User: The target is YmcA from Loigolactobacillus, a member of the YheA/YmcA/DUF963 family, whose relatives help control sporulation, competence and biofilm formation. The sequence shown may be one domain of it. The binder is an 83-residue minibinder.
Target sequence: MAQTHLDQQSQQELARLCHLLQEDDTIKRYQKIARQVKQNAQLAQLQTDLKQAQKAIVNDDYYQKPKAANKARQTADQLQQKLDQHPLTQTYRQALADANDTLEMVTTELQQQVDALIEKGRTDGATKDQSNTNDGPI
Starting binder sequence: QEITFTDAEIEDDGDYLEFTLTDANGNTTTAEYDKETRELRVPDPDFEGEYFRIRFKPSPLGDEKLEYLLIALVKIIVPLIAQ

Computed backbone of the complex, before any changes:
């Protein structure tokens, strides 16, 4: 596939972003809680079973098997309820939301910096014949 | 401890960009960008049905440069959440 051809300053800002995120306490807290979720056998089994039930719904609907689809929906609903009621689920969801807020804030800052660099490049490229904002090249 | 993706594929579905990232071990991760809402959605591999959702502001970036930025961001974000 085509490689990313962001300019050198944009690549430097991405590297700074990566470094900041690796050290961020909110990201680290999310990672700790995500490891607890991954190590929880009951949650891992519930998630596996829910994924399988969801696949069964799609397959049974596609092949027009309404009795099997309804049974798979009931199974998925029961598994979702057990997931939602698990004590670690709410802790995980709050940590995810906090990490997402951090990611969005830093990504927004990065986008603004990349946009400013692109705008400067357009101005510099266009200024071969440019003078002031109100004057054309003569 | 860090996971690095060695390959990225983009499929443009008209309304969405769909990313498939492959790491050195052959594991894949998918992400999706909604062009209308400007929202990048990255699924959480540790909790089925949970997603990071990152909204982008309107930008003078052309579509190709936006795609490159999105690939780079997903390559940074996914290893952080896949710990």
């Amino acid at each position: 596939m085509a490689q990313t051809h962001l300019d050198q300053q944009s690549q430097q800002e991405l590297a700074r972003l990566c470094h900041l995120l690796q050290e961020d306490d909110t990201i680290k807290r999310y990672q700790k809680i995500a490891r607890q979720v991954k190590q929880n056998a009951q949650l891992a089994q519930l998630q596996t079973d829910l994924k399988q039930a969801q696949k069964a719904i799609v397959n049974d609907d596609y092949y027009q098997k309404p009795k099997a689809a309804n049974k798979a929906r009931q199974t998925a609903d029961q598994l979702q309820q057990k997931l939602d009621q698990h004590p670690l689920t709410q802790t995980y969801r709050q940590a995810l939301a906090d990490a997402n807020d951090t990611l969005e804030m830093v990504t927004t800052e990065l986008q603004q910096q990349v946009d400013a660099l692109i705008e400067k490049g357009r101005t510099d490229g266009a200024t071969k014949d440019q003078s002031n904002t109100n004057d054309g090249p003569i | 401890q860090e996971i690095t993706f060695t390959d990225a594929e983009i499929e443009d579905d008209g309304d969405y960009l769909e990313f498939t990232l492959t790491d050195a071990n052959g594991n894949t991760t998918t992400a999706e960008y909604d062009k209308e809402t400007r929202e990048l959605r990255v699924p959480d591999p540790d909790f089925e049905g949970e997603y990071f959702r990152i909204r982008f502001k309107p930008s003078p970036l052309g579509d190709e440069k936006l795609e490159y930025l999105l690939i780079a961001l997903v390559k940074i974000i996914v290893p952080l959440i896949a710990q």
Where does the binder sit?

Reply: It sits mostly on the target's helices. Nonpolar target residues such as L14, L96, L103, L110 and V114 lie among charged and polar ones such as R93, E104, Q111 and D115, and the loop residues T4, H5 and L6 sit at one edge. The binder covers this surface with a loop around positions 44–50, strand 5 (52–56), a second loop (57–61) and helix 1. Every structure and every outcome here is a computer prediction; no binding measurement is involved. "The reference" means the best design so far, at first the starting one.

User: The first design combines R to N at position 55, in strand 5, with L to M at position 61, in the second loop. How does it do?

Reply: It ranks better than the reference, so both mutations are carried forward. R55 makes a salt bridge and a backbone H-bond to the target's E104; N55 only comes near E104 and T108. M61 keeps L61's contact with I118 and adds V114. Methionine's longer nonpolar side chain probably suits that patch, though the two mutations aren't separated.

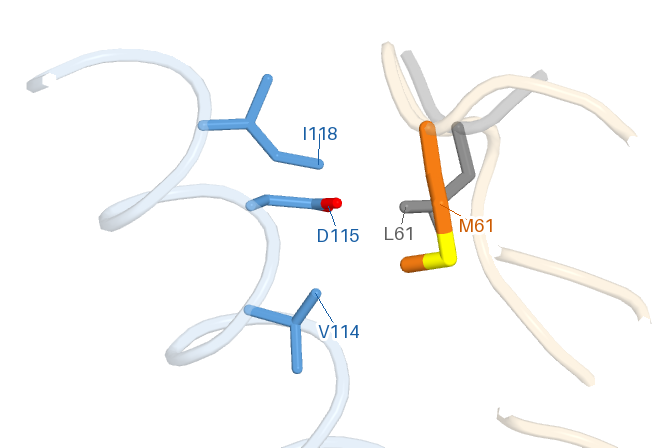
L to M at position 61, old side chain gray and new one orange, near target residues V114, D115 and I118 in blue. Here and below, any dashes link polar atoms that lie close in one sampled model; some don't hold up in repeat predictions, and the text doesn't count them.

User: Next, F to W at position 47, in the first loop, and F to Y at position 52, in strand 5?

Reply: This design scores far below the reference, which stays as it is. W47 still packs on the target's T89 and Y92 but loses Q47 and L83. Y52 keeps Y30 and L96 and loses A99, N100 and L103. The backbone H-bonds from D46 and E48 to the target's Q47 also go. Tyrosine's polar hydroxyl may be unwelcome in the nonpolar pocket around position 52.

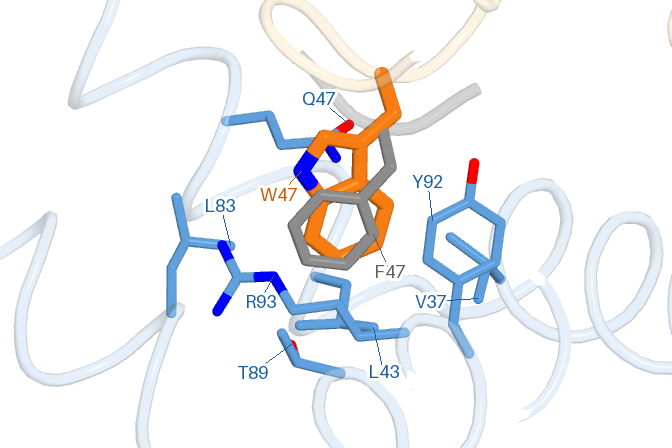
F to W at position 47, with target residues including V37, L83, T89, Y92 and R93.

User: What about P to T at position 60, in the second loop, with Y to Q at position 68, on helix 1?

Reply: It ranks level with the reference, and neither mutation is kept. P60 packs on the target's D115, which T60 only approaches. Y68 contacts H5 and L6, with an H-bond to H5; Q68 keeps only L6. A new salt bridge from K65 to D7 may offset some of the loss.

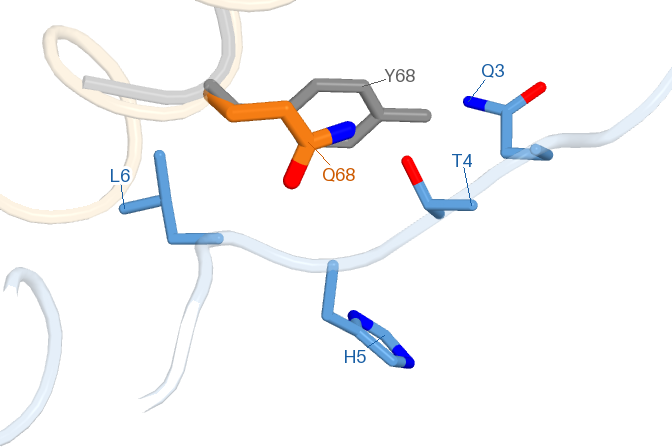
Y to Q at position 68, with target residues Q3, T4, H5 and L6.

User: And N to E at position 55 with P to I at position 58, in the loop after the strand?

Reply: It underperforms the reference badly in silico, and the reference is unchanged. The binder's predicted pose shifts, and F52 loses Y30 and A99. E55 lies near the target's E104, where two negative charges probably repel. I58, like P58, makes only marginal contact, so its share of the drop is unclear.

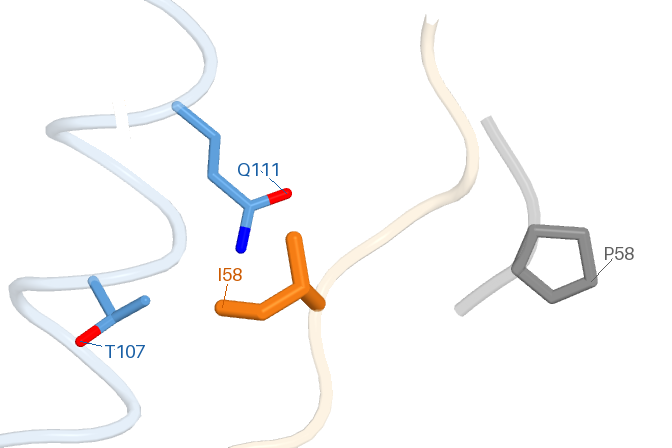
P to I at position 58, the old binder laid onto the new pose, with target residues T107 and Q111.

User: How does R to Q at position 53, in strand 5, fare alongside S to Y at position 59, in the second loop?

Reply: Far worse than the reference, so neither is adopted. Q53 keeps the backbone H-bond to the target's N100 that R53 makes. S59 H-bonds to D115, whereas Y59 merely nears Q111. The pose shifts too, and K57 loses its backbone H-bond to Q111. Tyrosine may be too bulky for a spot that holds a small serine.

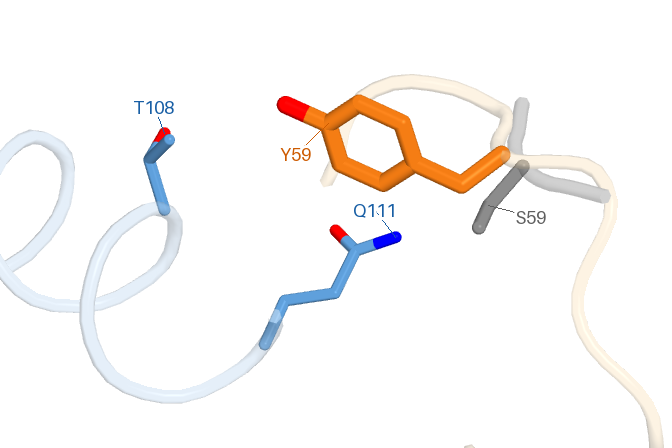
S to Y at position 59, the old binder laid onto the new pose, with target residues T108 and Q111.

User: Then N back to R at position 55, together with K to P at position 57, just after strand 5?

Reply: This one ranks lower than the reference, which keeps N55 and K57. R55 restores the salt bridge and backbone H-bond to the target's E104. P57 packs on Q111 but lacks K57's backbone H-bond to it, and Y68 loses H5. These contacts don't settle which mutation is responsible.

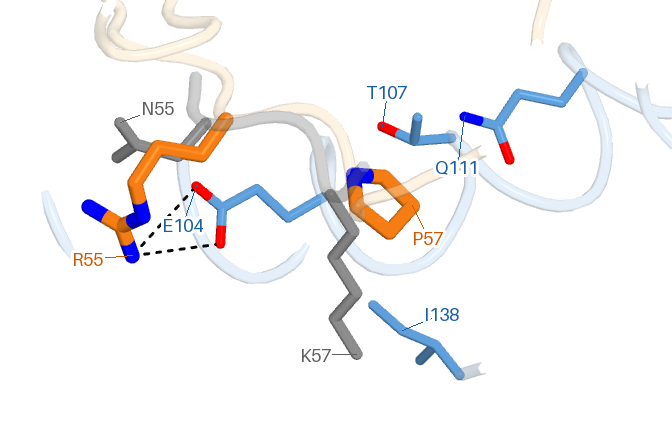
K to P at position 57 and N to R at position 55, the old binder laid onto the new pose, with target residues E104, T107, Q111 and I138.

User: Consider E to W at position 50, in the first loop, and N to F at position 55.

Reply: There is no real change in rank, and the reference stands. E50 packs on the target's R93 and forms a salt bridge with it. W50 gives up the charge pair but packs on T89, Y92 and R93, and that broad aromatic contact may compensate. F55 gains a backbone H-bond to E104.

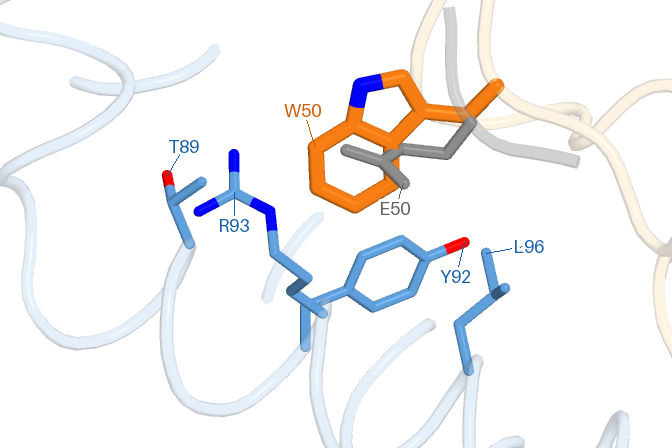
E to W at position 50, with target residues T89, Y92, R93 and L96.

User: What do K to N at position 57 and Y to L at position 68 do?

Reply: They drop the design far below the reference, and neither is kept. N57 has no steady target contact, where K57 had a backbone H-bond to Q111. L68 leaves H5 and L6 and packs on V114 instead. Since Q68 also lost H5 without a clear penalty, that loss alone is a weak explanation.

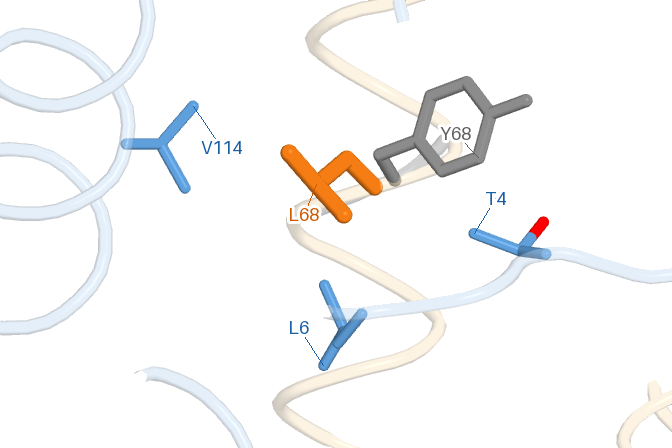
Y to L at position 68, the old binder laid onto the new pose, with target residues T4, L6 and V114.

User: Two changes in strand 5: I to L at position 54 and F to Y at position 56?

Reply: The pair scores below the reference, which is retained. I54 packs on the target's L103, E104 and T107, and L54 loses T107. F56 packs on T107 and Q111, and Y56 keeps only Q111. M61 also loses V114. The contact changes are modest and don't show which mutation costs more.

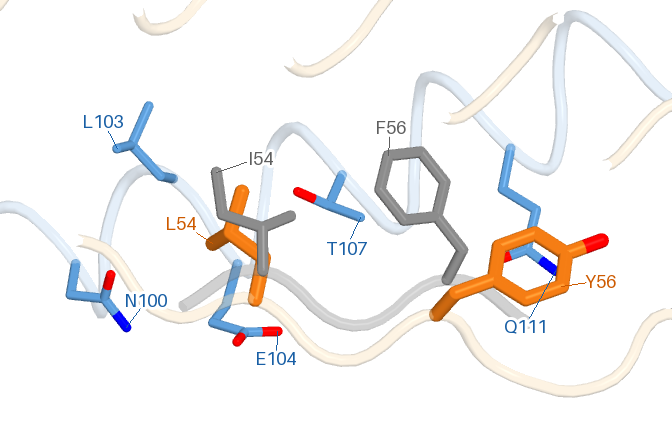
I to L at position 54 and F to Y at position 56, with target residues N100, L103, E104, T107 and Q111.

User: And E to D at position 50 with P to W at position 58?

Reply: It is far worse in rank, and the reference doesn't move. D50 only nears the target's R93, losing E50's salt bridge; aspartate keeps the charge but is probably too short. W58 gains packing and an H-bond to Q111, yet F56 loses its own packing there.

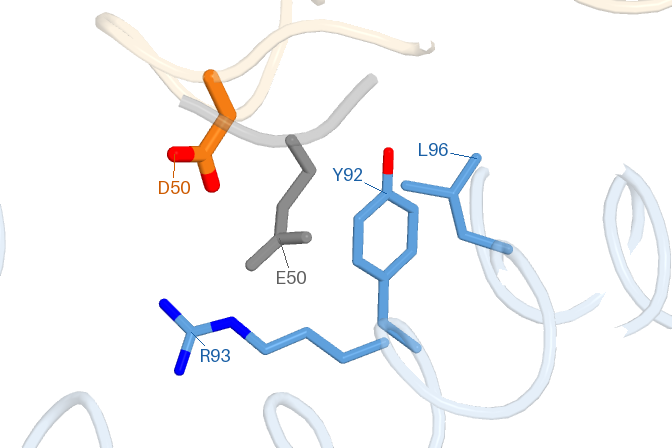
E to D at position 50, with target residues Y92, R93 and L96.

User: F to Q at position 56 and S to H at position 59?

Reply: That design ranks far lower, so F56 and S59 stay. Q56 only approaches the target's T107 and loses Q111; a polar side chain probably packs less well here than an aromatic one. H59 packs on Q111 but gives up S59's H-bond to D115. The pose also shifts, so the blame can't be divided.

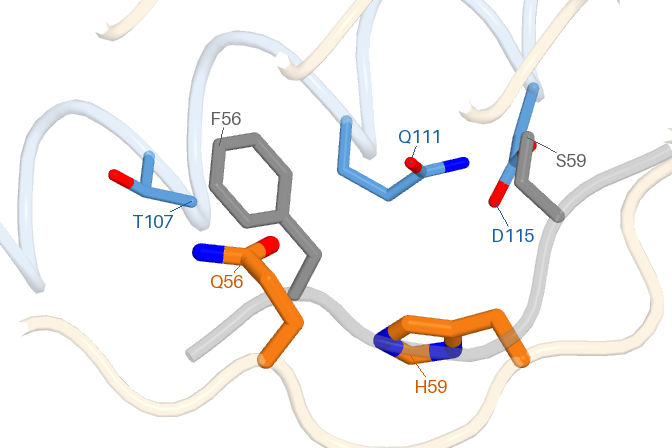
F to Q at position 56 and S to H at position 59, with target residues T107, Q111 and D115.

User: How about F to L at position 52 with P to S at position 60?

Reply: In silico it matches the reference, and neither mutation is carried forward. L52 still packs on the target's Y30, L96 and L103 but loses A99 and N100. S60 only comes near D115. Leucine is smaller than phenylalanine but still nonpolar, which may be why the pocket tolerates it.

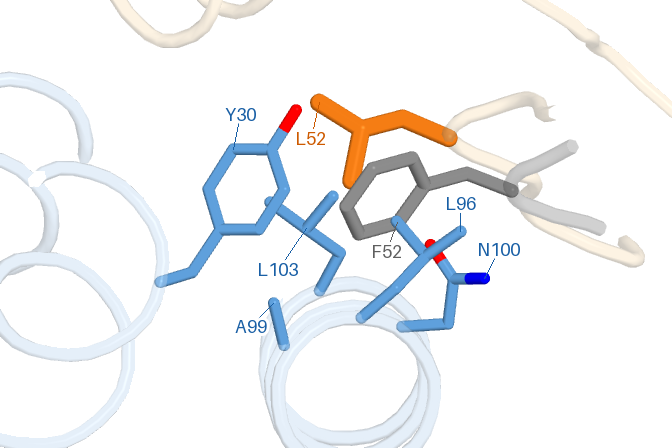
F to L at position 52, with target residues Y30, L96, A99, N100 and L103.

User: Now put acids in the strand: F to D at position 52 and R to E at position 53.

Reply: The result falls far below the reference, which is unchanged. The model gives no pose it can trust, so new contacts can't be read. In the reference, F52 fills a largely nonpolar pocket and R53 makes a backbone H-bond to the target's N100. A charged aspartate in that pocket is a likely problem, but E53 came with it.

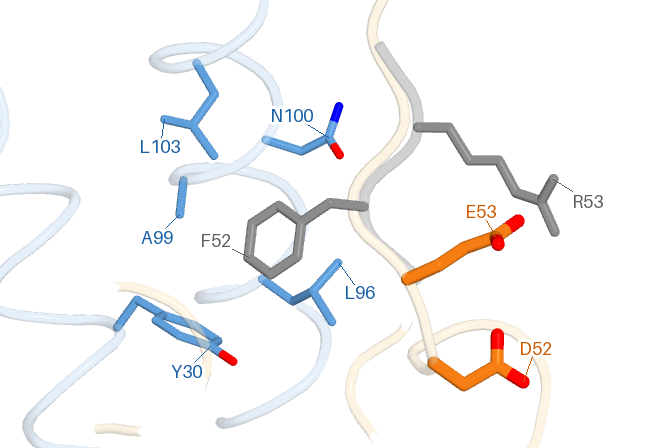
F to D at position 52 and R to E at position 53, laid onto the earlier design's pose, with target residues Y30, L96, A99, N100 and L103.

User: S to H at position 59 again, this time with Y to F at position 68?

Reply: This ranks worse, and the reference holds. H59 only nears the target's Q111 and D115, without the H-bond to D115. F68 keeps L6 but loses H5, including the H-bond, as expected without tyrosine's hydroxyl. M61 also loses I118. The two effects can't be separated.

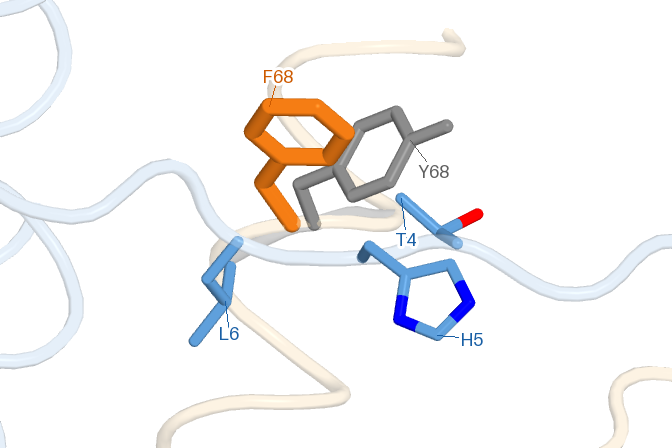
Y to F at position 68, the old binder laid onto the new pose, with target residues T4, H5 and L6.

User: What of two tyrosines, E to Y at position 50 and F to Y at position 52?

Reply: They underperform the reference by a wide margin in silico, and neither is kept. Y50 packs on the target's Y92, R93 and L96 and H-bonds to R93, but loses the salt bridge. Y52 keeps Y30, L96 and L103 and loses A99 and N100. L52 lost those same two without a penalty, so the added hydroxyl is a likelier culprit than the missing contacts.

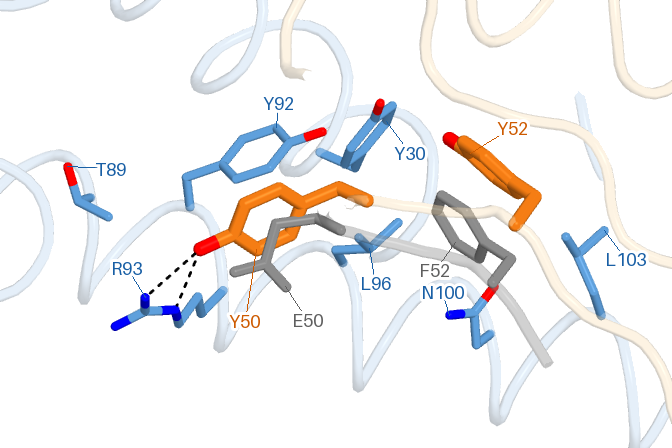
F to Y at position 52 and E to Y at position 50, with target residues including Y30, Y92, R93, L96, N100 and L103.

User: K to P at position 57 again, now with L to F at position 69, on helix 1?

Reply: It outperforms the reference in silico, and P57 and F69 both join it. This time P57 keeps the backbone H-bond to the target's Q111 and also packs on Q111 and T108. L69 packs on L14 and L110; F69 drops L14 and reaches Q111 and V114. The larger aromatic ring probably covers more of this patch, though P57 may share the credit.

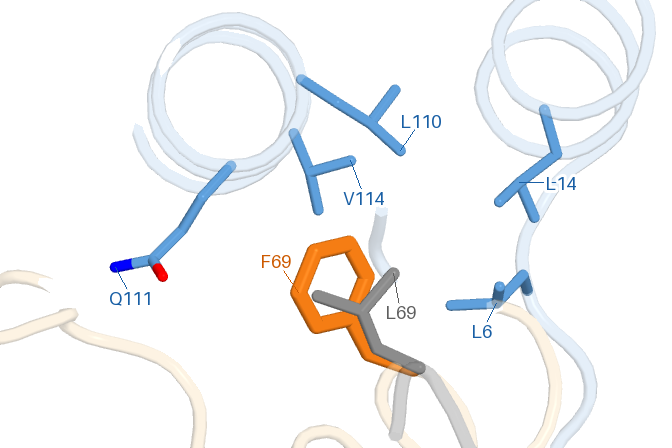
L to F at position 69, with target residues L6, L14, L110, Q111 and V114.

User: With that as the reference, try N to L at position 55 and P to R at position 60.

Reply: The ranking barely moves, and N55 and P60 remain. L55 gains a backbone H-bond to the target's E104. R60 packs on D115, H-bonds to it through its backbone and forms a salt bridge with E119. The added charge pair fits the acidic surroundings but brings no clear predicted gain.

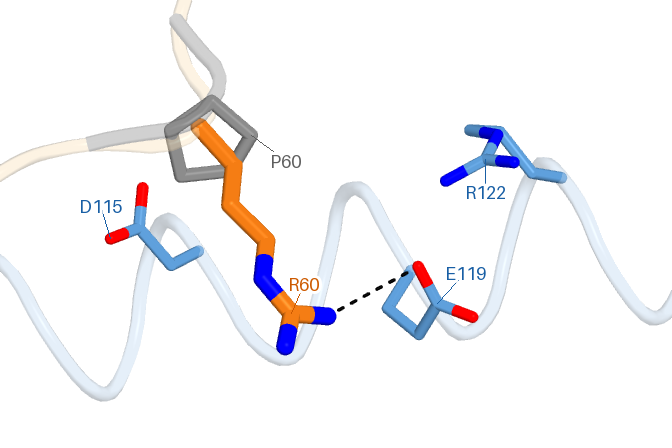
P to R at position 60, with target residues D115, E119 and R122.

User: F to L at positions 5 and 47, both in loops?

Reply: The design scores above the reference, and both mutations carry forward. Position 5 has no steady target contact before or after. F47 packs on the target's V37, L83, T89 and Y92; L47 packs on L83, Y92 and R93. D46 gains a salt bridge with K38. A smaller nonpolar side chain may suit position 47, but a contribution from L5 can't be excluded.

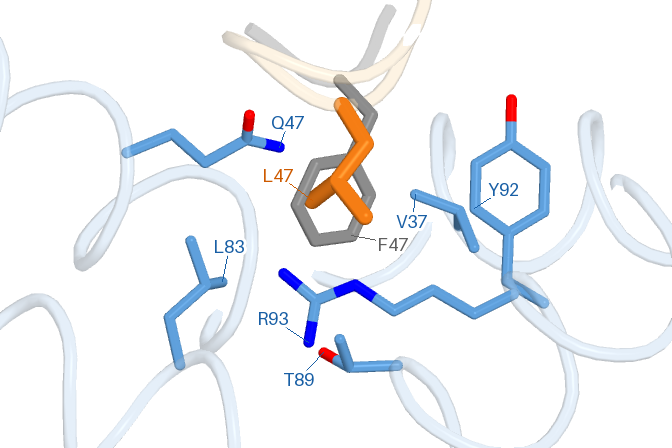
F to L at position 47, with target residues V37, Q47, L83, T89, Y92 and R93.

User: And F to L at position 52 with F back to L at position 69?

Reply: It ranks far below the reference, which keeps both phenylalanines. L52 holds L96 and L103 but loses Y30, A99 and N100. L69 keeps L110 and Q111 and loses L6 and V114. The pose shifts, and D46 loses its salt bridge with K38. Two smaller side chains probably leave too much of the surface uncovered.

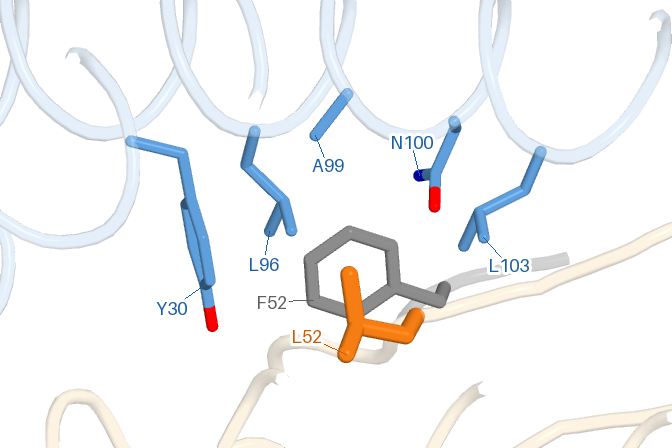
F to L at position 52, with target residues Y30, L96, A99, N100 and L103.

User: Which design ends up best overall?

Reply: The one with L5, L47, N55, P57, M61 and F69, which ranks far better than the starting design.
Final binder sequence: QEITLTDAEIEDDGDYLEFTLTDANGNTTTAEYDKETRELRVPDPDLEGEYFRINFPPSPMGDEKLEYFLIALVKIIVPLIAQ

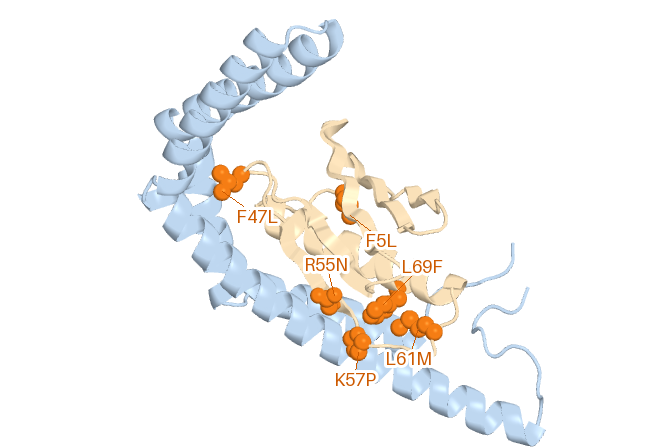
The whole final complex, target pale blue and binder pale orange, with the side chains that differ from the start as orange spheres.

User: So what does this target want from a binder?

Reply: The predictions favor a nonpolar core with well-placed polar contacts around it. Position 52 is central: phenylalanine fits among Y30, L96, A99, N100 and L103. Leucine was tolerated once, but both tyrosine designs and the aspartate design fell far behind, always with a partner mutation. On helix 1, phenylalanine at 69 is favored against L6, L110, Q111 and V114, while A72, I76, I77 and L80 add nonpolar contacts. Leucine at 47 and methionine at 61 also appear in improved designs.

Around that core, keep glutamate at 50 for R93; tryptophan held level, while aspartate and tyrosine came with large drops. Keep serine at 59 for D115, since every design with tyrosine or histidine there ranked lower. Position 55 is permissive, but avoid glutamate beside E104. Position 60 tolerates several side chains. Proline at 57 depends on context: it appears in one weaker design and one better one. Leave phenylalanine at 56, proline at 58 and tyrosine at 68 unless a change can be tested alone, because most replacements there came with losses, and always in pairs.